The target is the divalent-cation tolerance protein CutA from Candidatus Poseidoniales.

Target sequence: MSITSIEDFMSSPLFMPEQLLIILTTLPSEWDEYRVGSFAQLLLESGAACIEYSPVQSVYRWEGQVTSSKEWKLEIKSSFSCKKRLLDVLSLHHPYDVPQLVYLSAETSELYATWASQDLPKDAGE

Starting binder sequence: DMEEKKEIAKEKFEEFADNLKENGEFLPQEFAIELLELLENTEDEEEKEILEEIEELFLELAMQFYYDADYDESKIDQIKELLDQLL

Here is the predicted structure of the unmutated complex.
């Protein structure tokens, strides 16, 4: 993606209010649900709006062979504003040396995007 | 009027920078709006060149954040300096 003007930037996922960041990663199948849930809680505390996880079967080529393994799939939904915090947490705490990290931008409803950003009007709730 | 707009842009950039440095939050919208307004309405060529340099640095910062969420903090300091020159 090439952005060469502020006007172009204002049409990008980093600016648009209805854009959602989705991060996809996997975790080892030997983790139980409590450990996966603890990892999800850490991501929530870092600004993720929602984490969904489910068991998955991964099939891939490794050194010329087809390999199959069980893993946990995580889908992390967030505003783009928290991308750095989430990636820092993933870098520090992810159990794999080179984890799967796939980033998607997605359109969502204005209400869900607002909720996902966790914007407070101010400190009016103090 | 244009001096007031420059002050507002500086204020919004300071808020953006604080959010990013202190909270790890990339909240570019208010600064981007003010920067666009300055770029569209500034007639002085020297000031326009400063604004275009701010634009370039800000877009480079945003693209670093978009791809890796890893950014060059010196660009924040450079933009602050350029905003001060504008004022």
């Amino acid at each position: 993606m090439s952005i060469t003007s502020i006007e172009d930037f204002m049409s990008s996922p980093l600016f648009m209010p209805e854009q959602l960041l989705i991060i996809l990663t996997t975790l080892p199948s030997e983790w139980d649900e409590y450990r996966v849930g603890s990892f999800a809680q850490l991501l929530l505390e870092s600004g993720a709006a929602c984490i969904e996880y489910s068991p998955v079967q991964s099939v891939y080529r490794w050194e010329g062979q087809v390999t199959s393994s069980k893993e946990w799939k995580l889908e992390i939904k967030s505003s783009f504003s928290c991308k750095k915090r989430l990636l820092d947490v993933l870098s520090l705490h992810h159990p794999y040396d080179v984890p799967q990290l796939v980033y998607l931008s997605a359109e969502t409803s204005e209400l869900y995007a607002t909720w996902a950003s966790q914007d407070l009007p101010k400190d009016a709730g103090e | 009027d244009m001096e007031e707009k420059k002050e507002i842009a500086k204020e919004k950039f300071e808020e953006f920078a604080d959010n990013l440095k202190e909270n790890g939050e990339f909240l570019p919208q208010e600064f981007a709006i003010e920067l666009l307004e300055l770029l569209e309405n500034t007639e002085d060529e020297e000031e326009k060149e400063i604004l275009e340099e701010i634009e370039e640095l800000f877009l480079e910062l945003a693209m670093q954040f978009y791809y890796d969420a890893d950014y060059d903090e010196s660009k924040i300091d450079q933009i602050k300096e350029l905003l001060d020159q504008l004022l």

Every structure and binding outcome here is a computer prediction, and none has been measured in the laboratory.

## Round 1: position 65

Is the binder's Phe65His variant predicted to gain or lose affinity for the target? It loses affinity, so the starting design remains the running best.

Phe65, in the binder's third helix, packs against the target's Leu14, Lys83 and Lys84. Histidine keeps the lysines and adds a hydrogen bond to the target's Phe80 backbone, but gives up Leu14, as does the binder's Phe26. Here the new bond apparently cannot repay the lost hydrophobic packing.

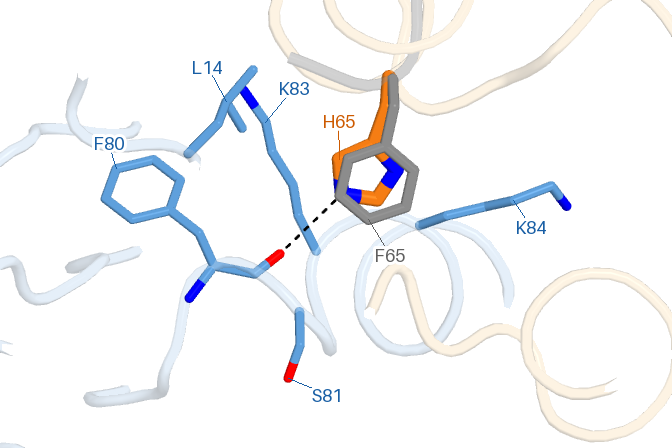
Phe65His beside the target's Leu14, Phe80, Lys83 and Lys84, with the old side chain gray, the new one orange and target residues blue. Dashes in these pictures mark polar contacts in a single prediction; the discussion ignores those that don't recur across predictions.

## Round 2: positions 29, 66 and 67

Does the Gln29Asn/Tyr66Phe/Tyr67Asn variant still hold onto the target as well in the prediction? No, it holds on far less well and is dropped.

Gln29, in the second helix, hydrogen-bonds to the backbone of the target's Leu14 and Phe15. In the third helix, Tyr66 packs against the target's Met1, Pro13, Leu14 and Phe80, and Tyr67 bonds to that methionine's backbone. The variant has no reliable bound structure. Shorter asparagines may not reach these partners, but no change can be singled out.

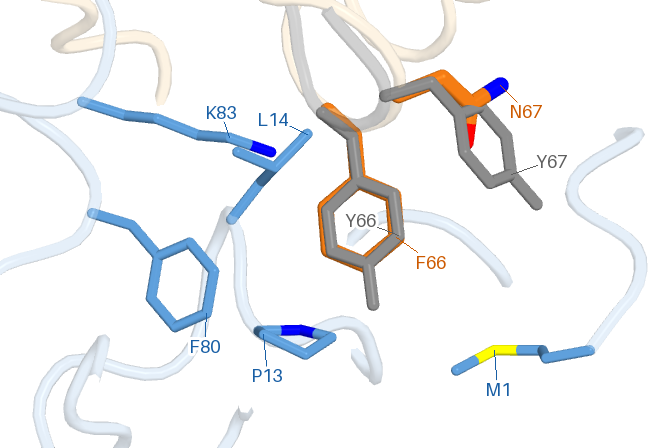
Tyr66Phe/Tyr67Asn near the target's Met1, Pro13, Leu14, Phe80 and Lys83.

## Round 3: position 58

Is the Phe58Glu variant expected to bind more strongly than the running best? No, much more weakly, and Phe58 stays.

From the third helix, this ring rests on the target's Ile6 and Phe9. With glutamate, the binder cannot be placed with confidence. Burying a charge against oily side chains is costly, which probably explains the loss.

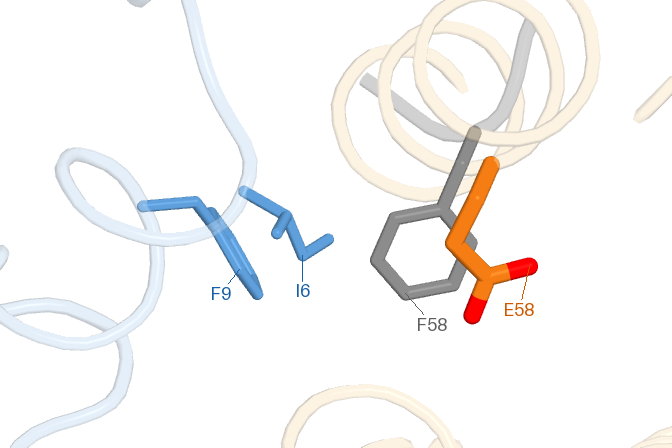
Phe58Glu with the target's Ile6 and Phe9.

## Round 4: position 32

How does the Ala32Leu variant fare against the running best in the prediction? It fares far worse and is set aside.

Ala32, in the second helix, lies against the target's Phe9 and Phe15. Leucine suits that hydrophobic chemistry, yet no convincing complex forms. The space is probably too shallow for so long a side chain.

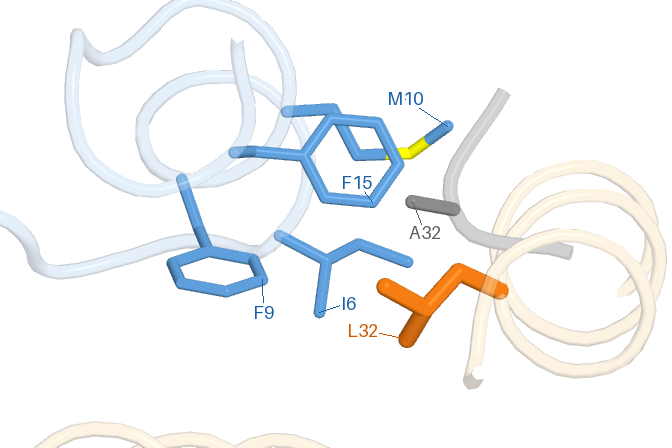
Ala32Leu among the target's Ile6, Phe9, Met10 and Phe15.

## Round 5: position 25

Does the Glu25Ile variant gain or lose predicted affinity? It gains affinity and becomes the running best.

Glu25, in the loop after the first helix, forms a salt bridge with the target's Arg85. Isoleucine gives up the bridge, still packs against the arginine and also reaches the target's Pro121. Water weakens exposed salt bridges, so covering nonpolar surface may be worth more here.

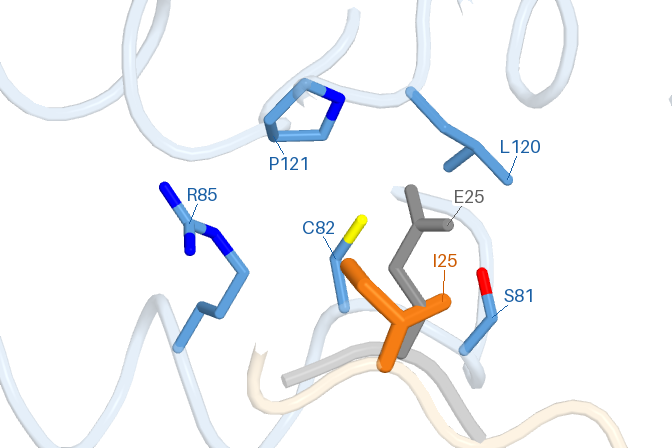
Glu25Ile near the target's Arg85, Leu120 and Pro121.

## Round 6: position 63

Is the Met63Gln variant predicted to hold onto the target as well as before? Yes, and even better, so Gln63 joins Ile25 in the running best.

Met63, in the third helix, packs against the target's Met1 and Ile3. Glutamine instead hydrogen-bonds to the Met1 backbone, while the binder's Tyr67 trades its own bond there for a backbone bond to the target's Lys83. A polar amide may suit the target's exposed chain end better.

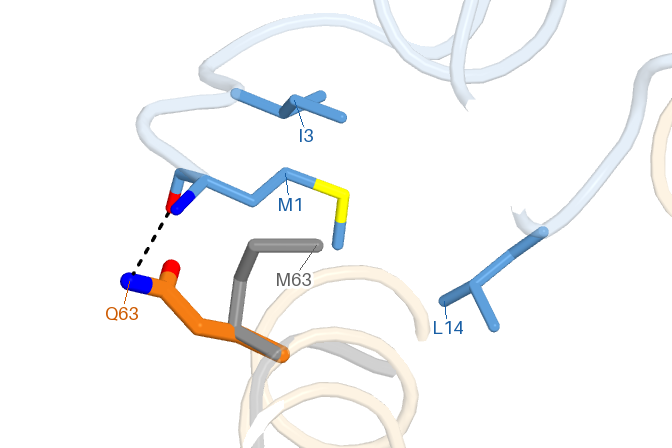
Met63Gln with the target's Met1, Ile3 and Leu14.

## Round 7: positions 24, 26 and 67

Is the Gly24Val/Phe26Tyr/Tyr67Met variant a stronger predicted binder than the running best? No, it is far weaker and is discarded.

In the first loop, Gly24 only brushes the target, while Phe26 packs against the target's Leu14 and pairs backbones with its Ser81. Tyr67 supplies the bond to the target's Lys83. The variant's placement is uncertain. Valine could strain the loop, or tyrosine could bury a hydroxyl, but neither is tested alone.

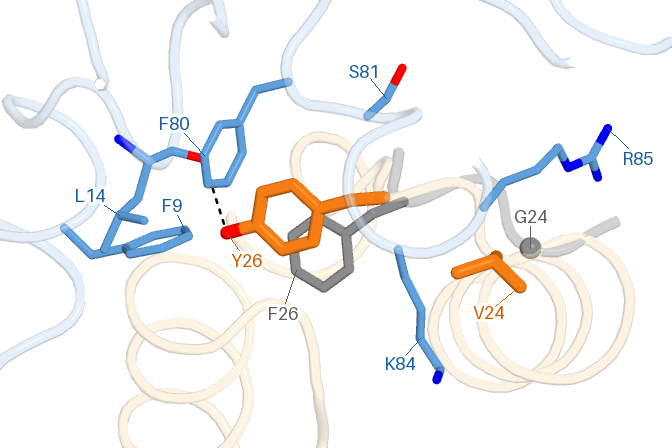
Gly24Val/Phe26Tyr near the target's Phe9, Leu14, Ser81 and Arg85.

## Round 8: positions 33, 35 and 65

How does the Ile33Thr/Leu35Ile/Phe65Trp variant compare with the running best in predicted binding? It fares much worse, and none of the changes is kept.

In the second helix, threonine only grazes the target's Phe15, where Ile33 packed, while Ile35 preserves Leu35's contact with the target's Ile6. Trp65 bonds to the target's Phe80 backbone but leaves its Leu14 and Lys83. Thinner packing is a plausible cause, though the changes cannot be separated.

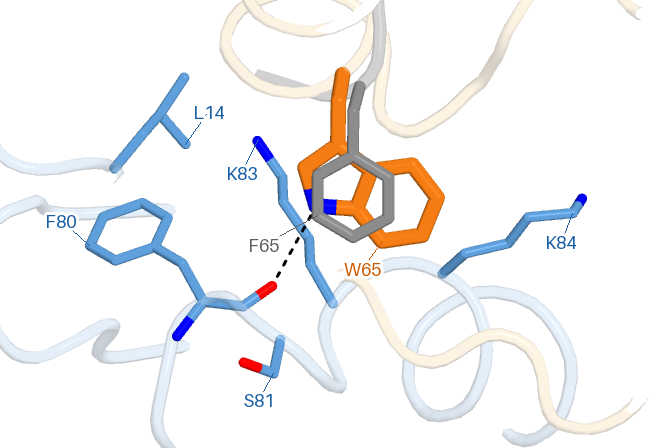
Phe65Trp beside the target's Leu14, Phe80, Lys83 and Lys84.

## Round 9: position 68

Should we expect the Asp68Gly variant to gain or lose affinity? It loses predicted affinity, and the running best stands.

Position 68, in the loop after the third helix, makes only glancing contact with either residue. With glycine, the binder's Asp70 gains a salt bridge to the target's Lys84 but also nears its like-charged Asp88, and the binder's Ile25, Tyr66 and Tyr67 lose contacts. The effect seems indirect, perhaps through added flexibility.

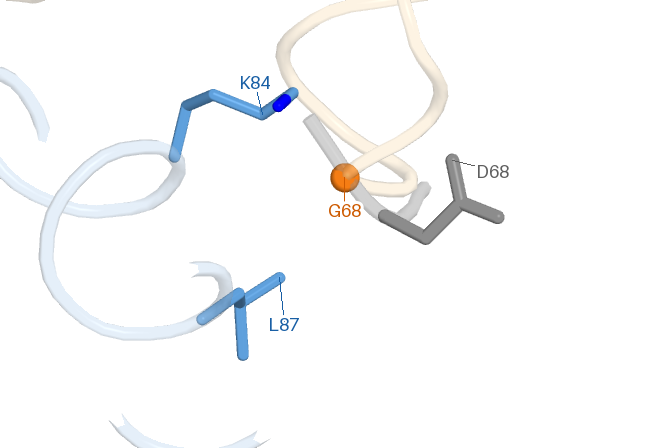
Asp68Gly near the target's Lys84 and Leu87.

## Round 10: positions 32, 55 and 65

Does the Ala32Glu/Glu55Leu/Phe65Ser variant keep as good a modelled hold on the target? No, it holds on far less well and goes no further.

No dependable bound structure emerges. Glu32 would bring charge to the target's Ile6, Phe9 and Phe15. Leu55, in the third helix, cannot make glutamate's side-chain hydrogen bond to the target's Ile6 backbone, and Ser65 removes a packing ring. Any of these could contribute.

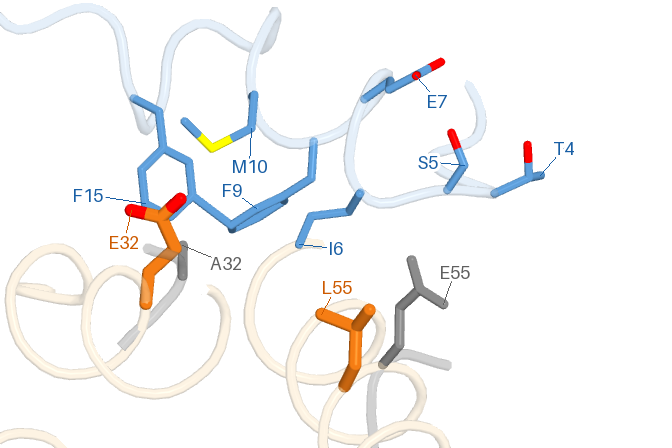
Ala32Glu/Glu55Leu with the target's Ser5, Ile6, Phe9 and Phe15.

## Round 11: positions 25, 28 and 67

Is the Ile25His/Pro28Met/Tyr67Glu variant predicted to be stronger than the running best? No, it is much weaker and is not adopted.

The changes replace Ile25 against the target's Arg85 and Pro121, Pro28 against its Phe9, and Tyr67 by its Lys83. The resulting complex is too uncertain to read. Rigid proline may help shape the start of the second helix, but its part is not isolated.

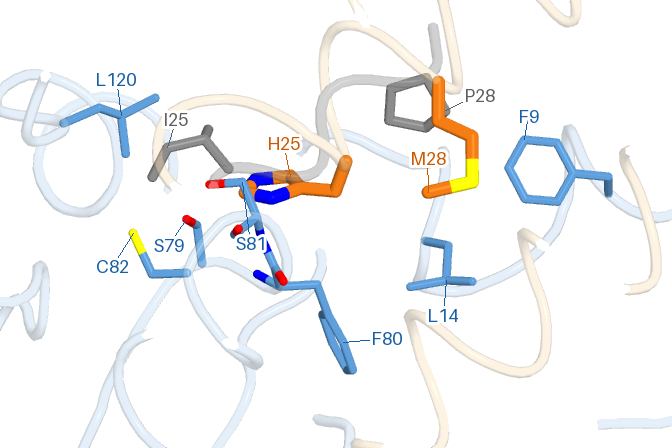
Ile25His/Pro28Met, laid onto the earlier design's pose, near the target's Phe9, Leu14, Ser81 and Leu120.

## Round 12: position 55

How does the Glu55Tyr variant fare in the prediction? It fares far worse than the running best, so Glu55 stays.

Glu55 hydrogen-bonds to the backbone of the target's Ile6, near the start of a helix, where exposed amide groups welcome a negative charge. With tyrosine, the binder finds no clear seat. A bulky, neutral ring probably cannot cap that helix in the same way.

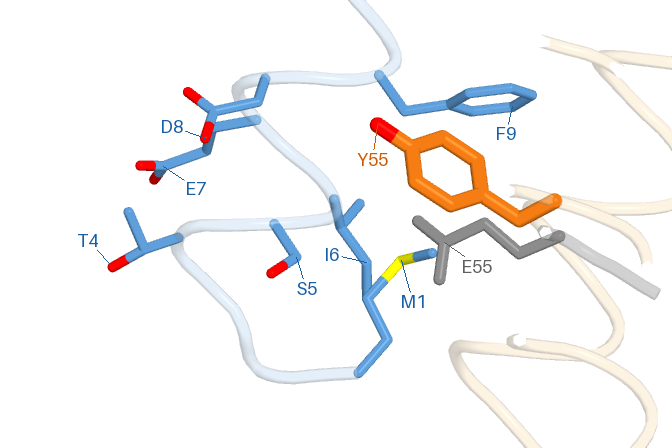
Glu55Tyr beside the target's Thr4, Ser5, Ile6 and Glu7.

## Round 13: positions 25, 59 and 66

Does the Ile25Glu/Leu59Ile/Tyr66Phe variant gain or lose computed affinity? It loses a great deal, leaving the running best unchanged.

Glu25 regains the salt bridge to the target's Arg85 but loses its Pro121. In the third helix, Ile59 keeps most of leucine's packing but misses the target's Thr4, while Phe66 retains tyrosine's contacts. Reversing round 5 probably costs something, but these modest shifts do not clearly explain so large a drop.

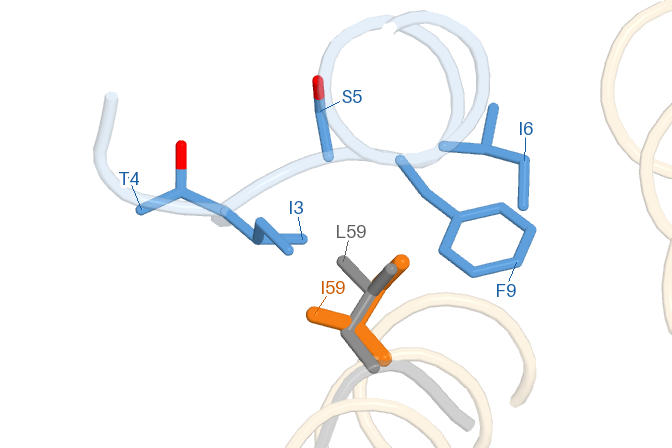
Leu59Ile against the target's Ile3, Thr4, Ser5, Ile6 and Phe9.

## Round 14: positions 32, 65 and 68

Is the Ala32Val/Phe65His/Asp68Gly variant expected to hold on as well as before? Yes, and even better, so all three changes enter the running best.

Val32 keeps alanine's contacts with the target's Ile6, Phe9 and Phe15 and adds its Met10. His65 again trades the target's Leu14 for a bond to its Phe80 backbone, and Gly68 remains peripheral.

Compact valine may fill a space that leucine overfills. Since His65 and Gly68 each did worse alone, it is tempting to credit valine, but it is never tested alone and the changes may depend on one another.

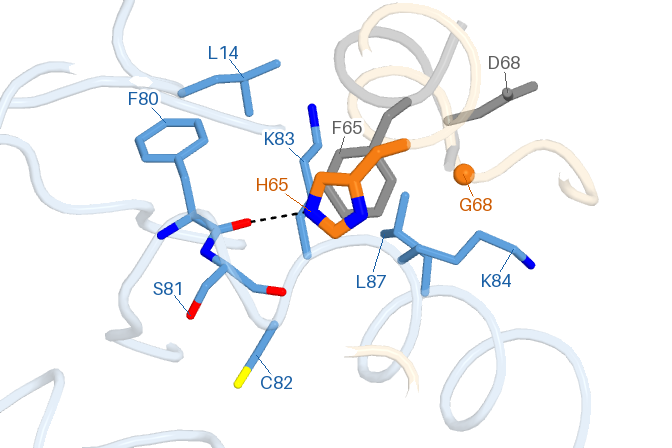
Phe65His/Asp68Gly near the target's Leu14, Phe80, Lys83, Lys84 and Leu87.

## Round 15: position 68

Is the Gly68Tyr variant a stronger binder than the running best, as modelled? No, it is far weaker, and Gly68 stays.

Glycine skims the target's Lys84, Leu87 and Asp88, whereas tyrosine finds no lasting partner. Farther away, the binder's Leu39, Glu55 and Leu59 lose contacts with the target's Ile6, Ser5 and Ile3, respectively. The ring may disturb the loop and shift the binder.

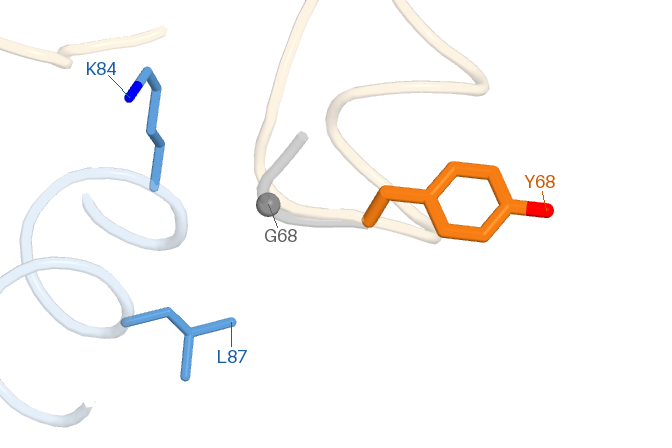
Gly68Tyr near the target's Lys84 and Leu87.

## Round 16: position 26

How does the Phe26Lys variant's predicted binding compare with the running best? It fares much worse and is rejected.

Phe26 covers the target's Leu14 and Ser81, and lysine yields no trustworthy complex. Lysine could in principle keep the backbone bond to that serine, so the likelier trouble is a flexible, charged chain replacing a hydrophobic ring.

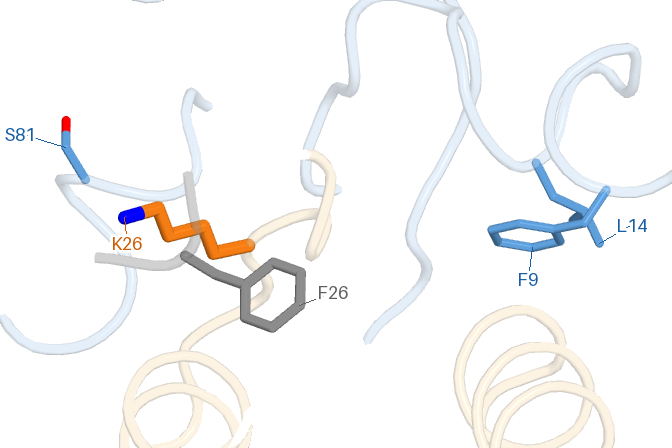
Phe26Lys with the target's Phe9, Leu14 and Ser81.

## Round 17: position 23

Is the Asn23Leu variant predicted to gain or lose affinity? It loses affinity, so Asn23 is retained.

At the end of the first helix, Asn23 packs against the target's Lys122 and hydrogen-bonds to its Asp123 backbone. Leucine keeps a backbone bond to the target's Arg85 but swaps those contacts for packing on its Pro121. The lost polar link probably matters more.

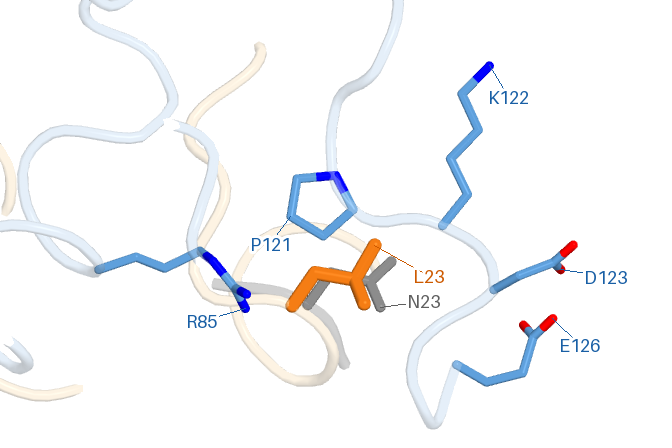
Asn23Leu near the target's Arg85, Pro121, Lys122 and Asp123.

## Round 18: position 25

Does the Ile25Trp variant hold onto the target as well in the prediction? No, it holds on far less well, and Ile25 remains.

Isoleucine rests on the target's Pro121, while tryptophan leaves the binding arrangement unresolved. Both are hydrophobic, so the large ring probably does not fit.

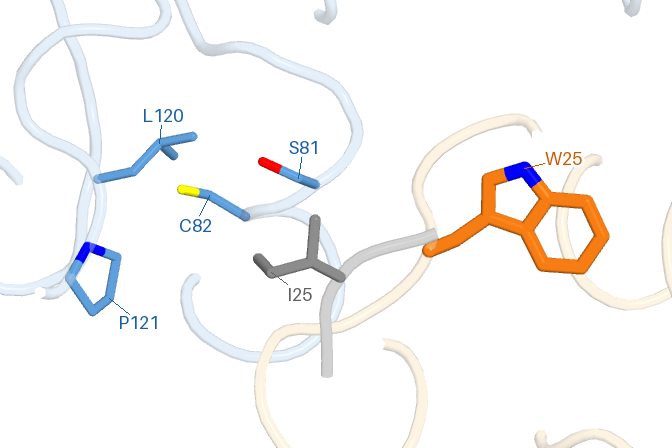
Ile25Trp near the target's Ser81, Cys82, Leu120 and Pro121.

## What the target wants

The overall best design carries Glu25Ile/Ala32Val/Met63Gln/Phe65His/Asp68Gly. It is predicted to bind far better than the starting design, with a confidently modelled interface.

Final binder sequence: DMEEKKEIAKEKFEEFADNLKENGIFLPQEFVIELLELLENTEDEEEKEILEEIEELFLELAQQHYYGADYDESKIDQIKELLDQLL

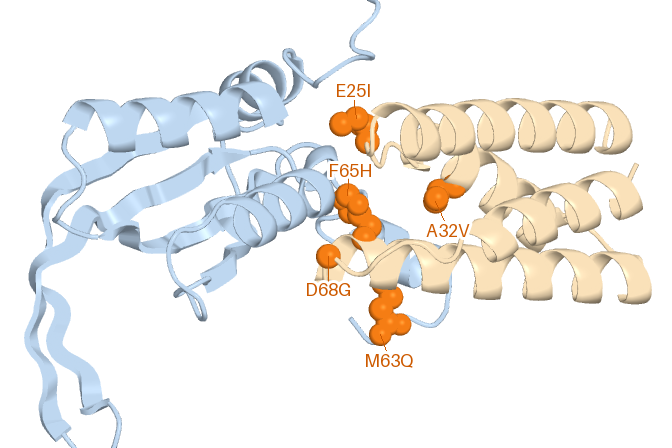
The final complex, with the target pale blue, the binder pale orange and side chains that differ from the start as orange spheres.

The predictions favor hydrophobic cover for the target's Ile6, Phe9, Met10, Leu14 and Phe15. The binder supplies this through the rings of Phe26, Phe58 and Tyr66, alongside Pro28, Val32, Ile33, Leu35, Leu36 and Leu59, though only some are tested individually. Size seems to matter as much as chemistry: position 32 suits a small nonpolar residue, and position 25 a medium one against the target's Pro121.

Around this core, the predictions favor polar groups that reach the target's backbone: Asn23 to Asp123, Gln29 to Leu14 and Phe15, and Glu55 to Ile6. Glutamine is preferred to methionine at binder position 63, although its own bond is absent from the final model. His65 and Gly68 are supported only together with Val32.

The predictions argue against charge at binder positions 26 and 58, leucine at 23 or 32, and large rings at 25, 55 or 68.